# Mutating a nanobody against a DUF4440 protein

The target is a DUF4440 domain-containing protein from Actinomycetes.

Target sequence: MAYLDRPVAGPPVRNEGKKGKNMKPEVVHERFAQYLKDRDLDGLGSLFDEDAMFVPGPGQQPVYGRESIKEALKVYLASPSTMQVVATSVHQNGDLAMVQPSWRITSESGTVEGKAVEVMRRTSEGDWVYIIDNPYGV

Starting nanobody, numbered sequentially rather than by an antibody scheme: EVQLVESGGGLVQPGGSLTLSCAASGFKNRIILMAWYRQAPGKKRELVAGVSMSGSPYYMDSVKGRFTISRDNAKNSVYLQMNSLRAEDTAVYYCAAQSSKGIGILYWGQGTLVTVSS

Structure prediction before any mutation:
């Protein structure tokens, strides 16, 4: 009888041993706003998976990959602006989350608002990153 | 109809200077950003310099100290003074503009060629 021929399993572990890494998906928006304020392009880029997709404008073709996304984001650094999330809807399924923020960008020319569709993935370190960011999803 | 018209490209020796100009017309909303991009042979288009409505400039690292961007809001025009030109600056230079209505959308000129060659 080979019933006992299973790997030795400790108790089911969800968050044991991951001290200090219990982020919500919404933290990505807070970090984005801070990196934008600091004009930190590498920080902005770190919020995206290496193979992420980003839609740079309404109806525009997506760009793929962290380096292309960083290039597309430079326009936000070239014209000083701030971003806030006014409200958000989060639907998490394990290590994936569909996130739908209402955002507001304030610049020299005033305030523009929009609603995004985003997909985020939790990394093995517990941080969330964008895998799809469409600021113009609706 | 939105139009961006560049001028000032040409052939120049290494160490030389050029001034690029671009006039924008047909925008119904304020222009948040006016910018210069370039595309060298075999490379992707990249932002060279940008200037906000208040005149605050932004430069890519490789051109800082050599290039100066400026903007005349009354004429809806942007200028790029390029000094100490190098062979690596050879590219088609494109004027770009972003209006307040089109965050994330850039309007593009037709491009002007800058060749830096002995």
């Amino acid at each position: 009888m080979a019933y006992l021929d299973r790997p030795v399993a400790g108790p089911p572990v969800r968050n044991e041993g991951k001290k200090g890494k219990n982020m919500k998906p919404e933290v990505v928006h807070e970090r984005f706003a801070q990196y934008l304020k600091d004009r930190d392009l590498d920080g902005l880029g770190s919020l995206f998976d290496e193979d992420a997709m980003f839609v740079p404008g309404p109806g525009q073709q997506p760009v793929y990959g962290r380096e292309s996304i960083k290039e597309a984001l430079k326009v936000y650094l070239a014209s000083p602006s701030t971003m806030q999330v006014v409200a958000t809807s989060v639907h998490q399924n394990g290590d994936l989350a569909m996130v739908q923020p209402s955002w507001r960008i304030t610049s020299e020319s005033g305030t523009v608002e929009g609603k995004a569709v985003e997909v985020m993935r939790r990394t093995s370190e517990g941080d969330w990153v964008y895998i799809i960011d469409n600021p113009y999803g609706v | 109809e939105v139009q961006l018209v560049e001028s000032g490209g040409g052939l120049v020796q290494p160490g030389g200077s050029l001034t690029l100009s671009c006039a924008a017309s047909g925008f119904k909303n304020r222009i948040i950003l006016m910018a210069w991009y370039r595309q060298a042979p075999g490379k992707k288009r990249e932002l060279v310099a940008g200037v906000s409505m208040s005149g605050s400039p932004y430069y890519m690292d490789s051109v800082k100290g050599r290039f100066t961007i400026s903007r005349d809001n009354a004429k809806n025009s942007v200028y790029l003074q390029m000094n100490s030109l190098r062979a690596e600056d050879t590219a088609v230079y494109y004027c770009a503009a972003q209006s307040s209505k089109g965050i994330g959308i850039l309007y593009w000129g037709q491009g002007t060629l800058v060749t830096v060659s002995s």

Every structure here is modeled and every binding outcome predicted, not measured.

## Round 1: L33I + Q98V

Is there any binding benefit from L33I + Q98V?

Prediction: Yes, a benefit.

In CDR1, L33 rests against target A78 and S79; isoleucine keeps both and adds V75 and Y76. In CDR3, Q98 has no steady partner, while valine also reaches target V75 and Y76. Some contacts elsewhere go, including binder K44's hydrogen bond to target S68. Better coverage of a nonpolar patch plausibly outweighs that, though neither mutation earns the credit alone. Both enter the baseline.

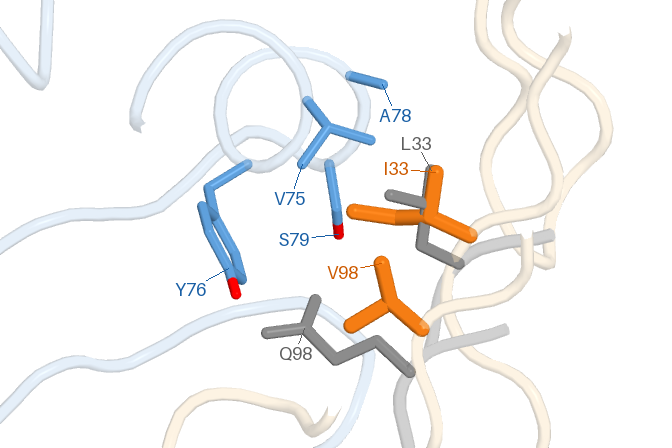
L33I + Q98V by target V75, Y76, A78 and S79, with old side chains gray, new ones orange and target residues blue. These views use one predicted model apiece and draw its polar contacts as dashes; the text goes by what most predictions agree on, which may be fewer bonds.

## Round 2: M53S + S100G + I103S

What does M53S + S100G + I103S do to binding strength?

Prediction: It decreases sharply.

In the baseline, M53 lies against target E108 and S109, I103 meets target W103 and Y136, and S100 has no stable contact. The variant cannot be placed reliably on the target. Lost packing or a floppier CDR3 could be responsible, and we keep the baseline.

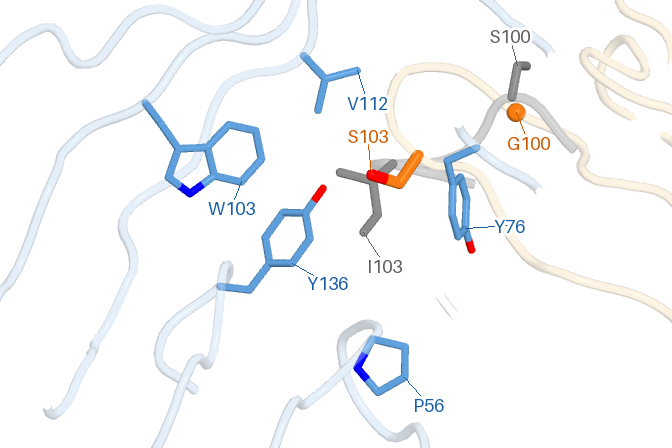
I103S + S100G laid onto the earlier pose, by target P56, Y76, W103, V112 and Y136.

## Round 3: I32L + V51I + V98Y

Where does I32L + V51I + V98Y belong: stronger binder, weaker binder or no change?

Prediction: A much weaker binder.

Beforehand, I32 touches target S109, V51 grazes target A78, and V98 sits against target V75 and Y76. Afterward, no convincing pose emerges. Tyrosine may be too bulky for valine's place, but the other mutations could contribute. None is kept.

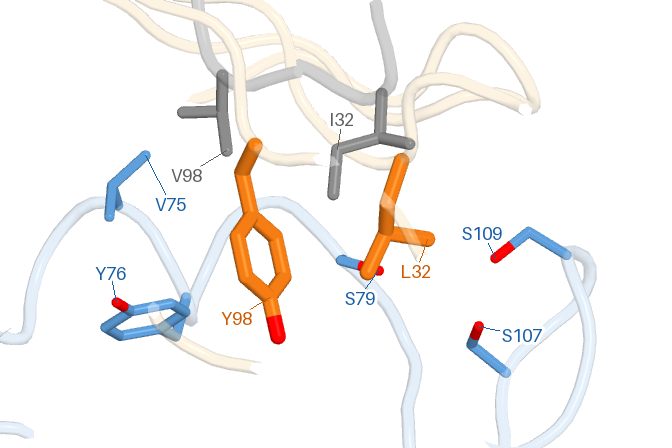
I32L + V98Y by target V75, Y76, S79, S107 and S109.

## Round 4: I103G

Is I103G deleterious to binding?

Prediction: Yes, severely.

Binder I103 leans on the aromatic target residues W103 and Y136, and makes a backbone hydrogen bond to the latter. With glycine, the complex becomes uncertain. This version of CDR3 seems to need isoleucine's packing or its restraint on the backbone. The baseline stands.

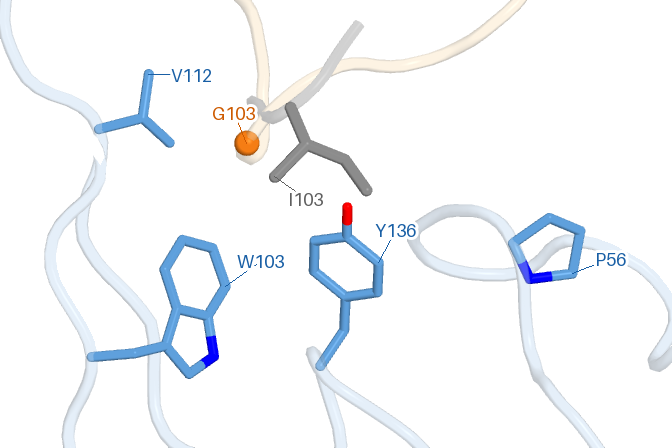
I103G by target P56, W103, V112 and Y136.

## Round 5: Y58W + I103L

Tighter or looser binding after Y58W + I103L?

Prediction: Far looser.

Y58 in CDR2 contacts target R39, L77 and A78, while the variant has no dependable pose to inspect. Tryptophan may crowd that site, or leucine's different branching may fit poorly against target W103 and Y136. We keep neither.

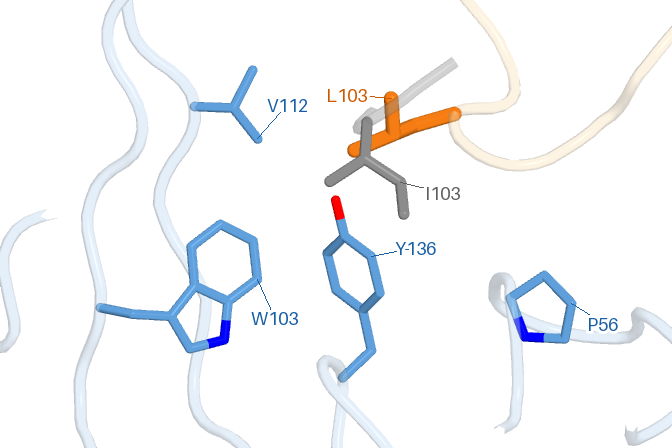
I103L laid onto the earlier pose, by target P56, W103, V112 and Y136.

## Round 6: M53N

Suppose you are considering ordering M53N. Does it bind better or worse than the baseline?

Prediction: Much worse.

M53 has a backbone hydrogen bond to target E108 and lies along E108 and S109. The shorter, polar asparagine leaves no trustworthy pose, suggesting that this particular baseline depends on methionine's packing. M53 stays.

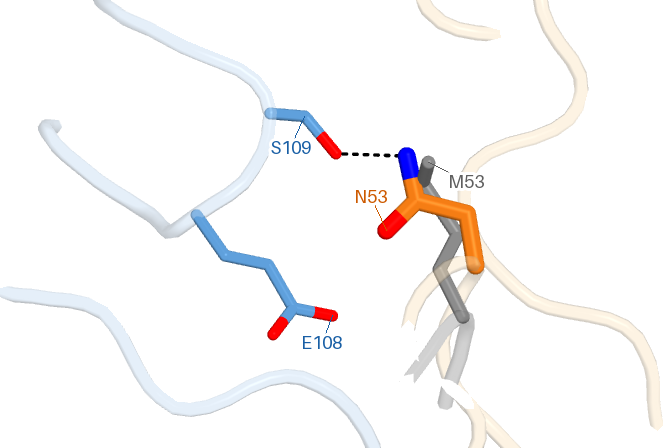
M53N by target E108 and S109.

## Round 7: G102F

Does G102F bring any binding benefit?

Prediction: Yes, it does.

G102 only brushes target V112 and Y136, and phenylalanine finds no steady partner. Binder I103 trades target W103 for V112, and binder I33 and V98 lose some packing. These contacts do not explain the gain, though replacing glycine might stiffen CDR3. G102F joins the baseline.

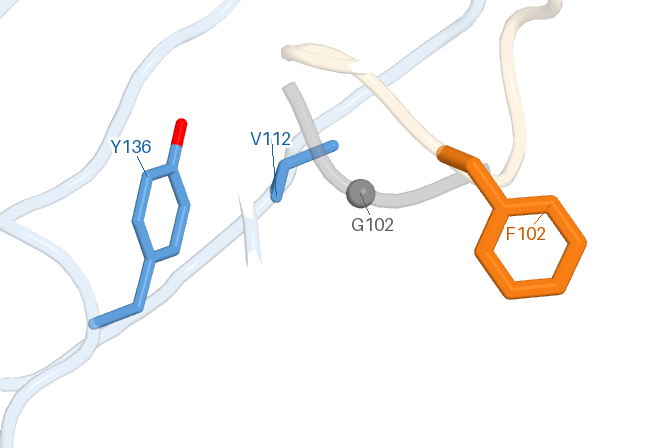
G102F by target V112 and Y136.

## Round 8: S100L

How does S100L affect binding strength?

Prediction: It is essentially unaffected.

Serine and leucine both just skim target S109 and V112, so the extra nonpolar surface probably goes unused. Binder S52 gains a hydrogen bond to target E108 without evident payoff. The baseline is unchanged.

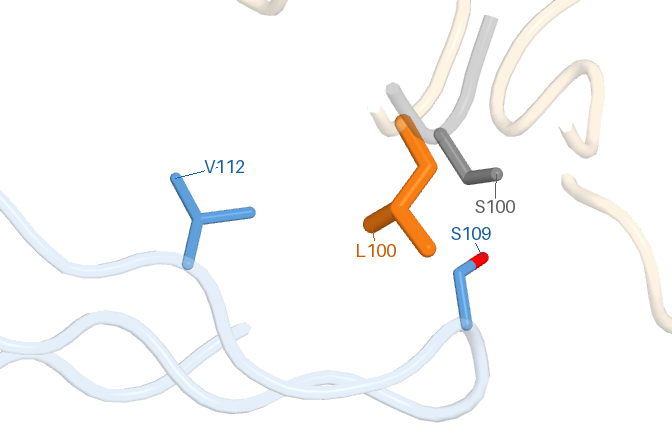
S100L by target S109 and V112.

## Round 9: S52I + Y58K

Stronger, weaker or unchanged: which describes S52I + Y58K?

Prediction: Far weaker.

Binder S52 sits against target S79, and Y58 against target L77 and A78. The variant settles into no reliable pose. Isoleucine may overfill serine's space, or lysine may bring unwelcome positive charge near target R39. Both are dropped.

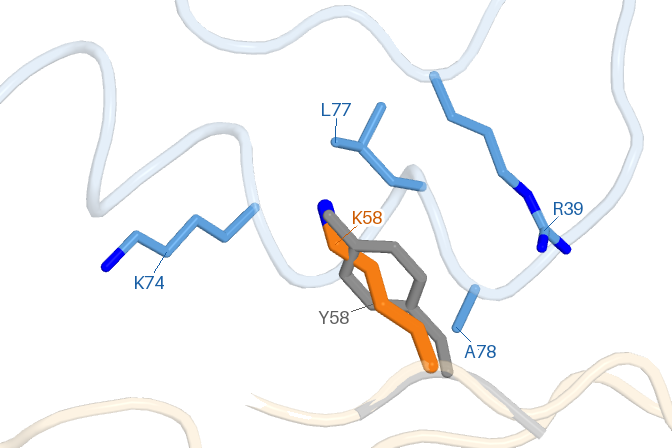
Y58K laid onto the earlier pose, by target R39, K74, L77 and A78.

## Round 10: Y58V

Does Y58V harm binding?

Prediction: No, it is advantageous.

Tyrosine contacts target L77 and A78; valine contacts K74 and A78. Binder S56 gains a hydrogen bond to the target's A78 backbone, while binder M60 loses target K74. A compact side chain may let CDR2 sit closer to the helix. Y58V is carried forward.

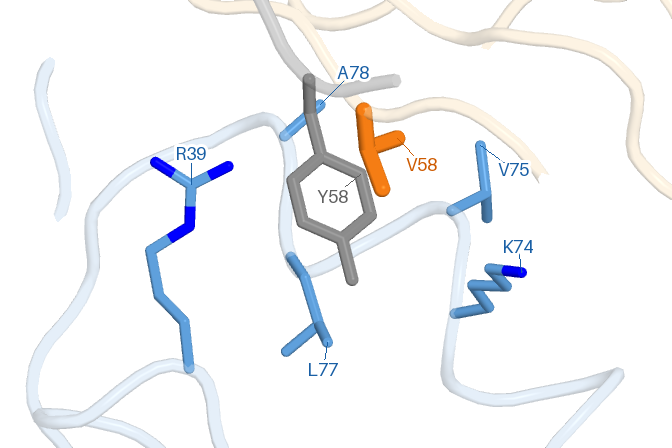
Y58V by target R39, K74, V75, L77 and A78.

## Round 11: P57W

Is binding tighter or looser with P57W?

Prediction: Neither, really.

Both residues hydrogen-bond to target R39 through the backbone, which may be why the side chain matters little. Binder S56 picks up target P80, but the tryptophan ring adds no contact. We retain proline.

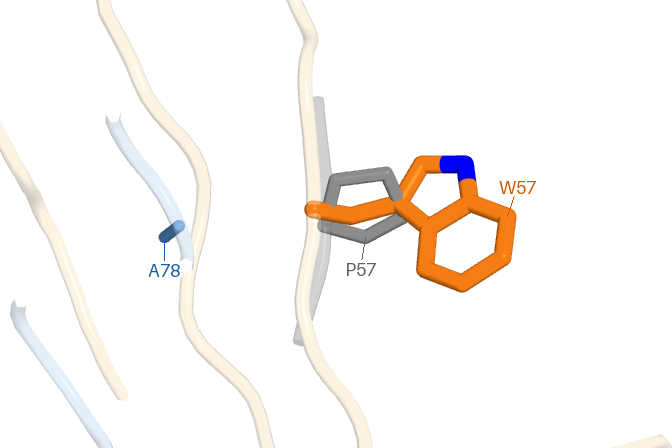
P57W by target A78.

## Round 12: M53N + S100L

If you order M53N + S100L, should you expect better or worse binding than the baseline?

Prediction: Neither; about the same.

N53 keeps the backbone hydrogen bond to target E108 and adds one to S109. Binder S52 also bonds to E108, and position 100 remains peripheral. Why the contrast with round 6? In this baseline M53 no longer packs against the target loop, so there may be less to lose, although S100L could also compensate. The pair is not adopted.

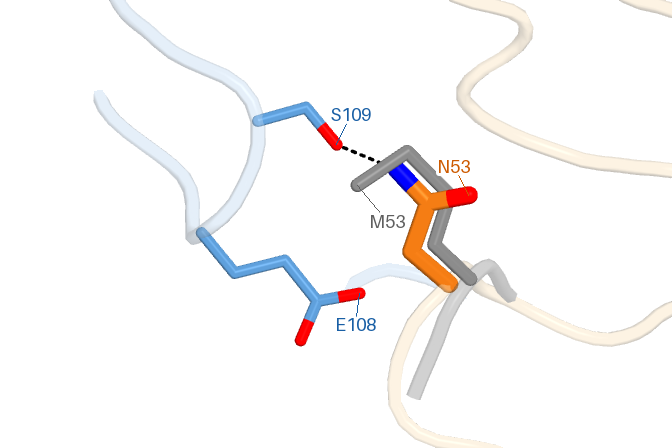
M53N by target E108 and S109.

## Round 13: G50K + V51F

Any binding benefit from G50K + V51F?

Prediction: None. It is a serious liability.

Both original residues lightly touch target A78, and their replacements yield no credible pose. The added bulk may collide with the target helix or disturb the nanobody's own fold. The baseline holds.

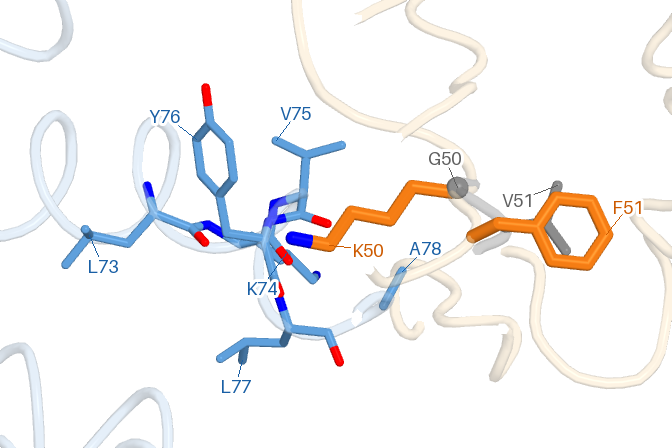
G50K + V51F laid onto the earlier pose, by target L73, K74, V75, Y76, L77 and A78.

## Round 14: I103S

What is the impact of I103S on binding strength?

Prediction: It decreases greatly.

Isoleucine rests on target V112; serine gives that up and makes a backbone hydrogen bond to target Y136. With the rest of the loop unchanged, that bond apparently cannot replace the nonpolar contact. We stay with the baseline.

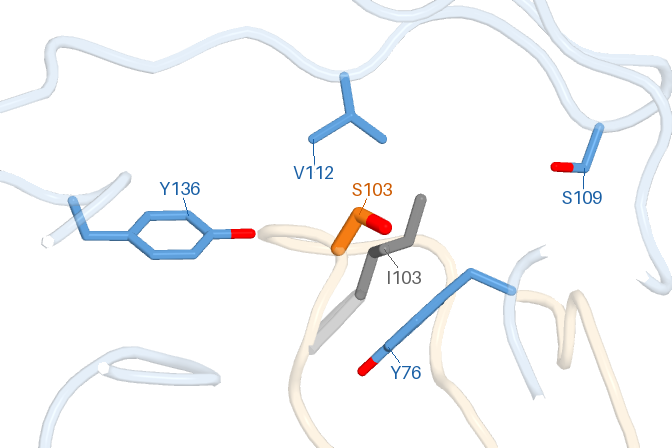
I103S by target Y76, S109, V112 and Y136.

## Round 15: S100L + K101M + I103S

Which bin takes S100L + K101M + I103S: stronger binder, weaker binder or no change?

Prediction: Stronger binder.

K101 has no steady partner, whereas methionine settles against target Y76 and S79. Position 103 exchanges packing on target V112 for a backbone hydrogen bond to Y76, and L100 makes only glancing contact. Elsewhere, binder I33 regains target A78 and M53 regains target S109, while binder I105 loses target P58.

Alone, I103S is predicted to hurt, and S100L to be neutral on an earlier baseline. That suggests a loop rearranged around M101, but K101M is never tested separately. All three are kept.

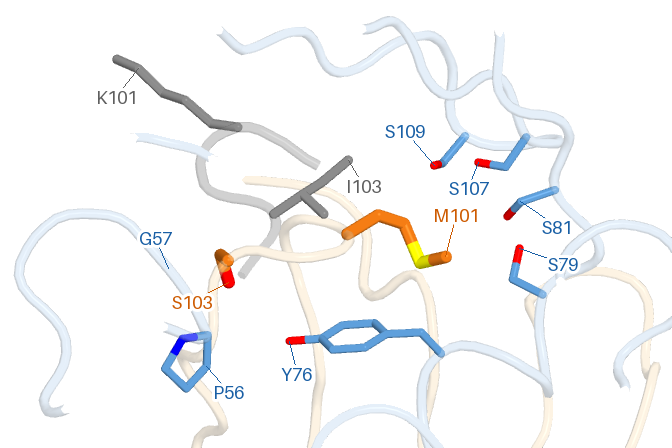
I103S + K101M by target P56, G57, Y76, S79, S81, S107 and S109.

## L33I + Y58V + Q98V + S100L + K101M + G102F + I103S

Round 15 gives the best design, confidently modeled and predicted to bind far better than the start.

Final sequence: EVQLVESGGGLVQPGGSLTLSCAASGFKNRIIIMAWYRQAPGKKRELVAGVSMSGSPVYMDSVKGRFTISRDNAKNSVYLQMNSLRAEDTAVYYCAAVSLMFSGILYWGQGTLVTVSS

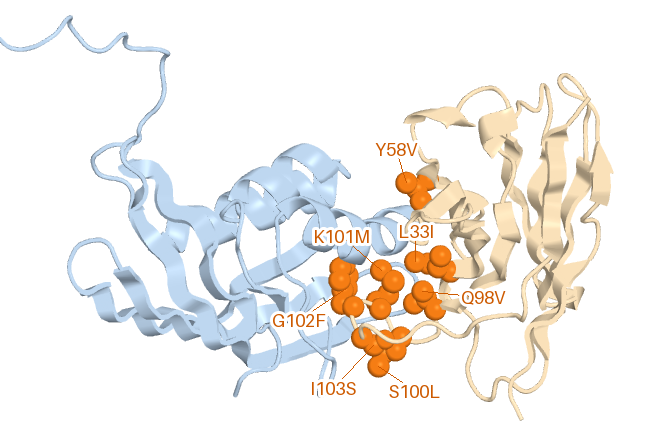
The final complex, with the target pale blue, the binder pale orange and mutated side chains as orange spheres.

So what does this target want? The predictions favor nonpolar side chains around target V75, Y76, A78 and S79: compact, branched I33, V58 and V98, supported by framework L47 and flexible M101. Binder F102, initially without a partner, ends up against target L36, Y76 and I105.

They also favor small polar residues in CDR2, where S52 and S54 hydrogen-bond to target E108, and S56 to target R39 and the A78 backbone. Binder R30, I32 and M53 cover target S109.

They disfavor the combinations that add bulk or charge at binder positions 50–52, 58 and 98, though individual blame is unresolved. Positions 53 and 103 depend on context: methionine is the safer choice at 53, and isoleucine is preferred at 103 unless serine arrives together with L100 and M101.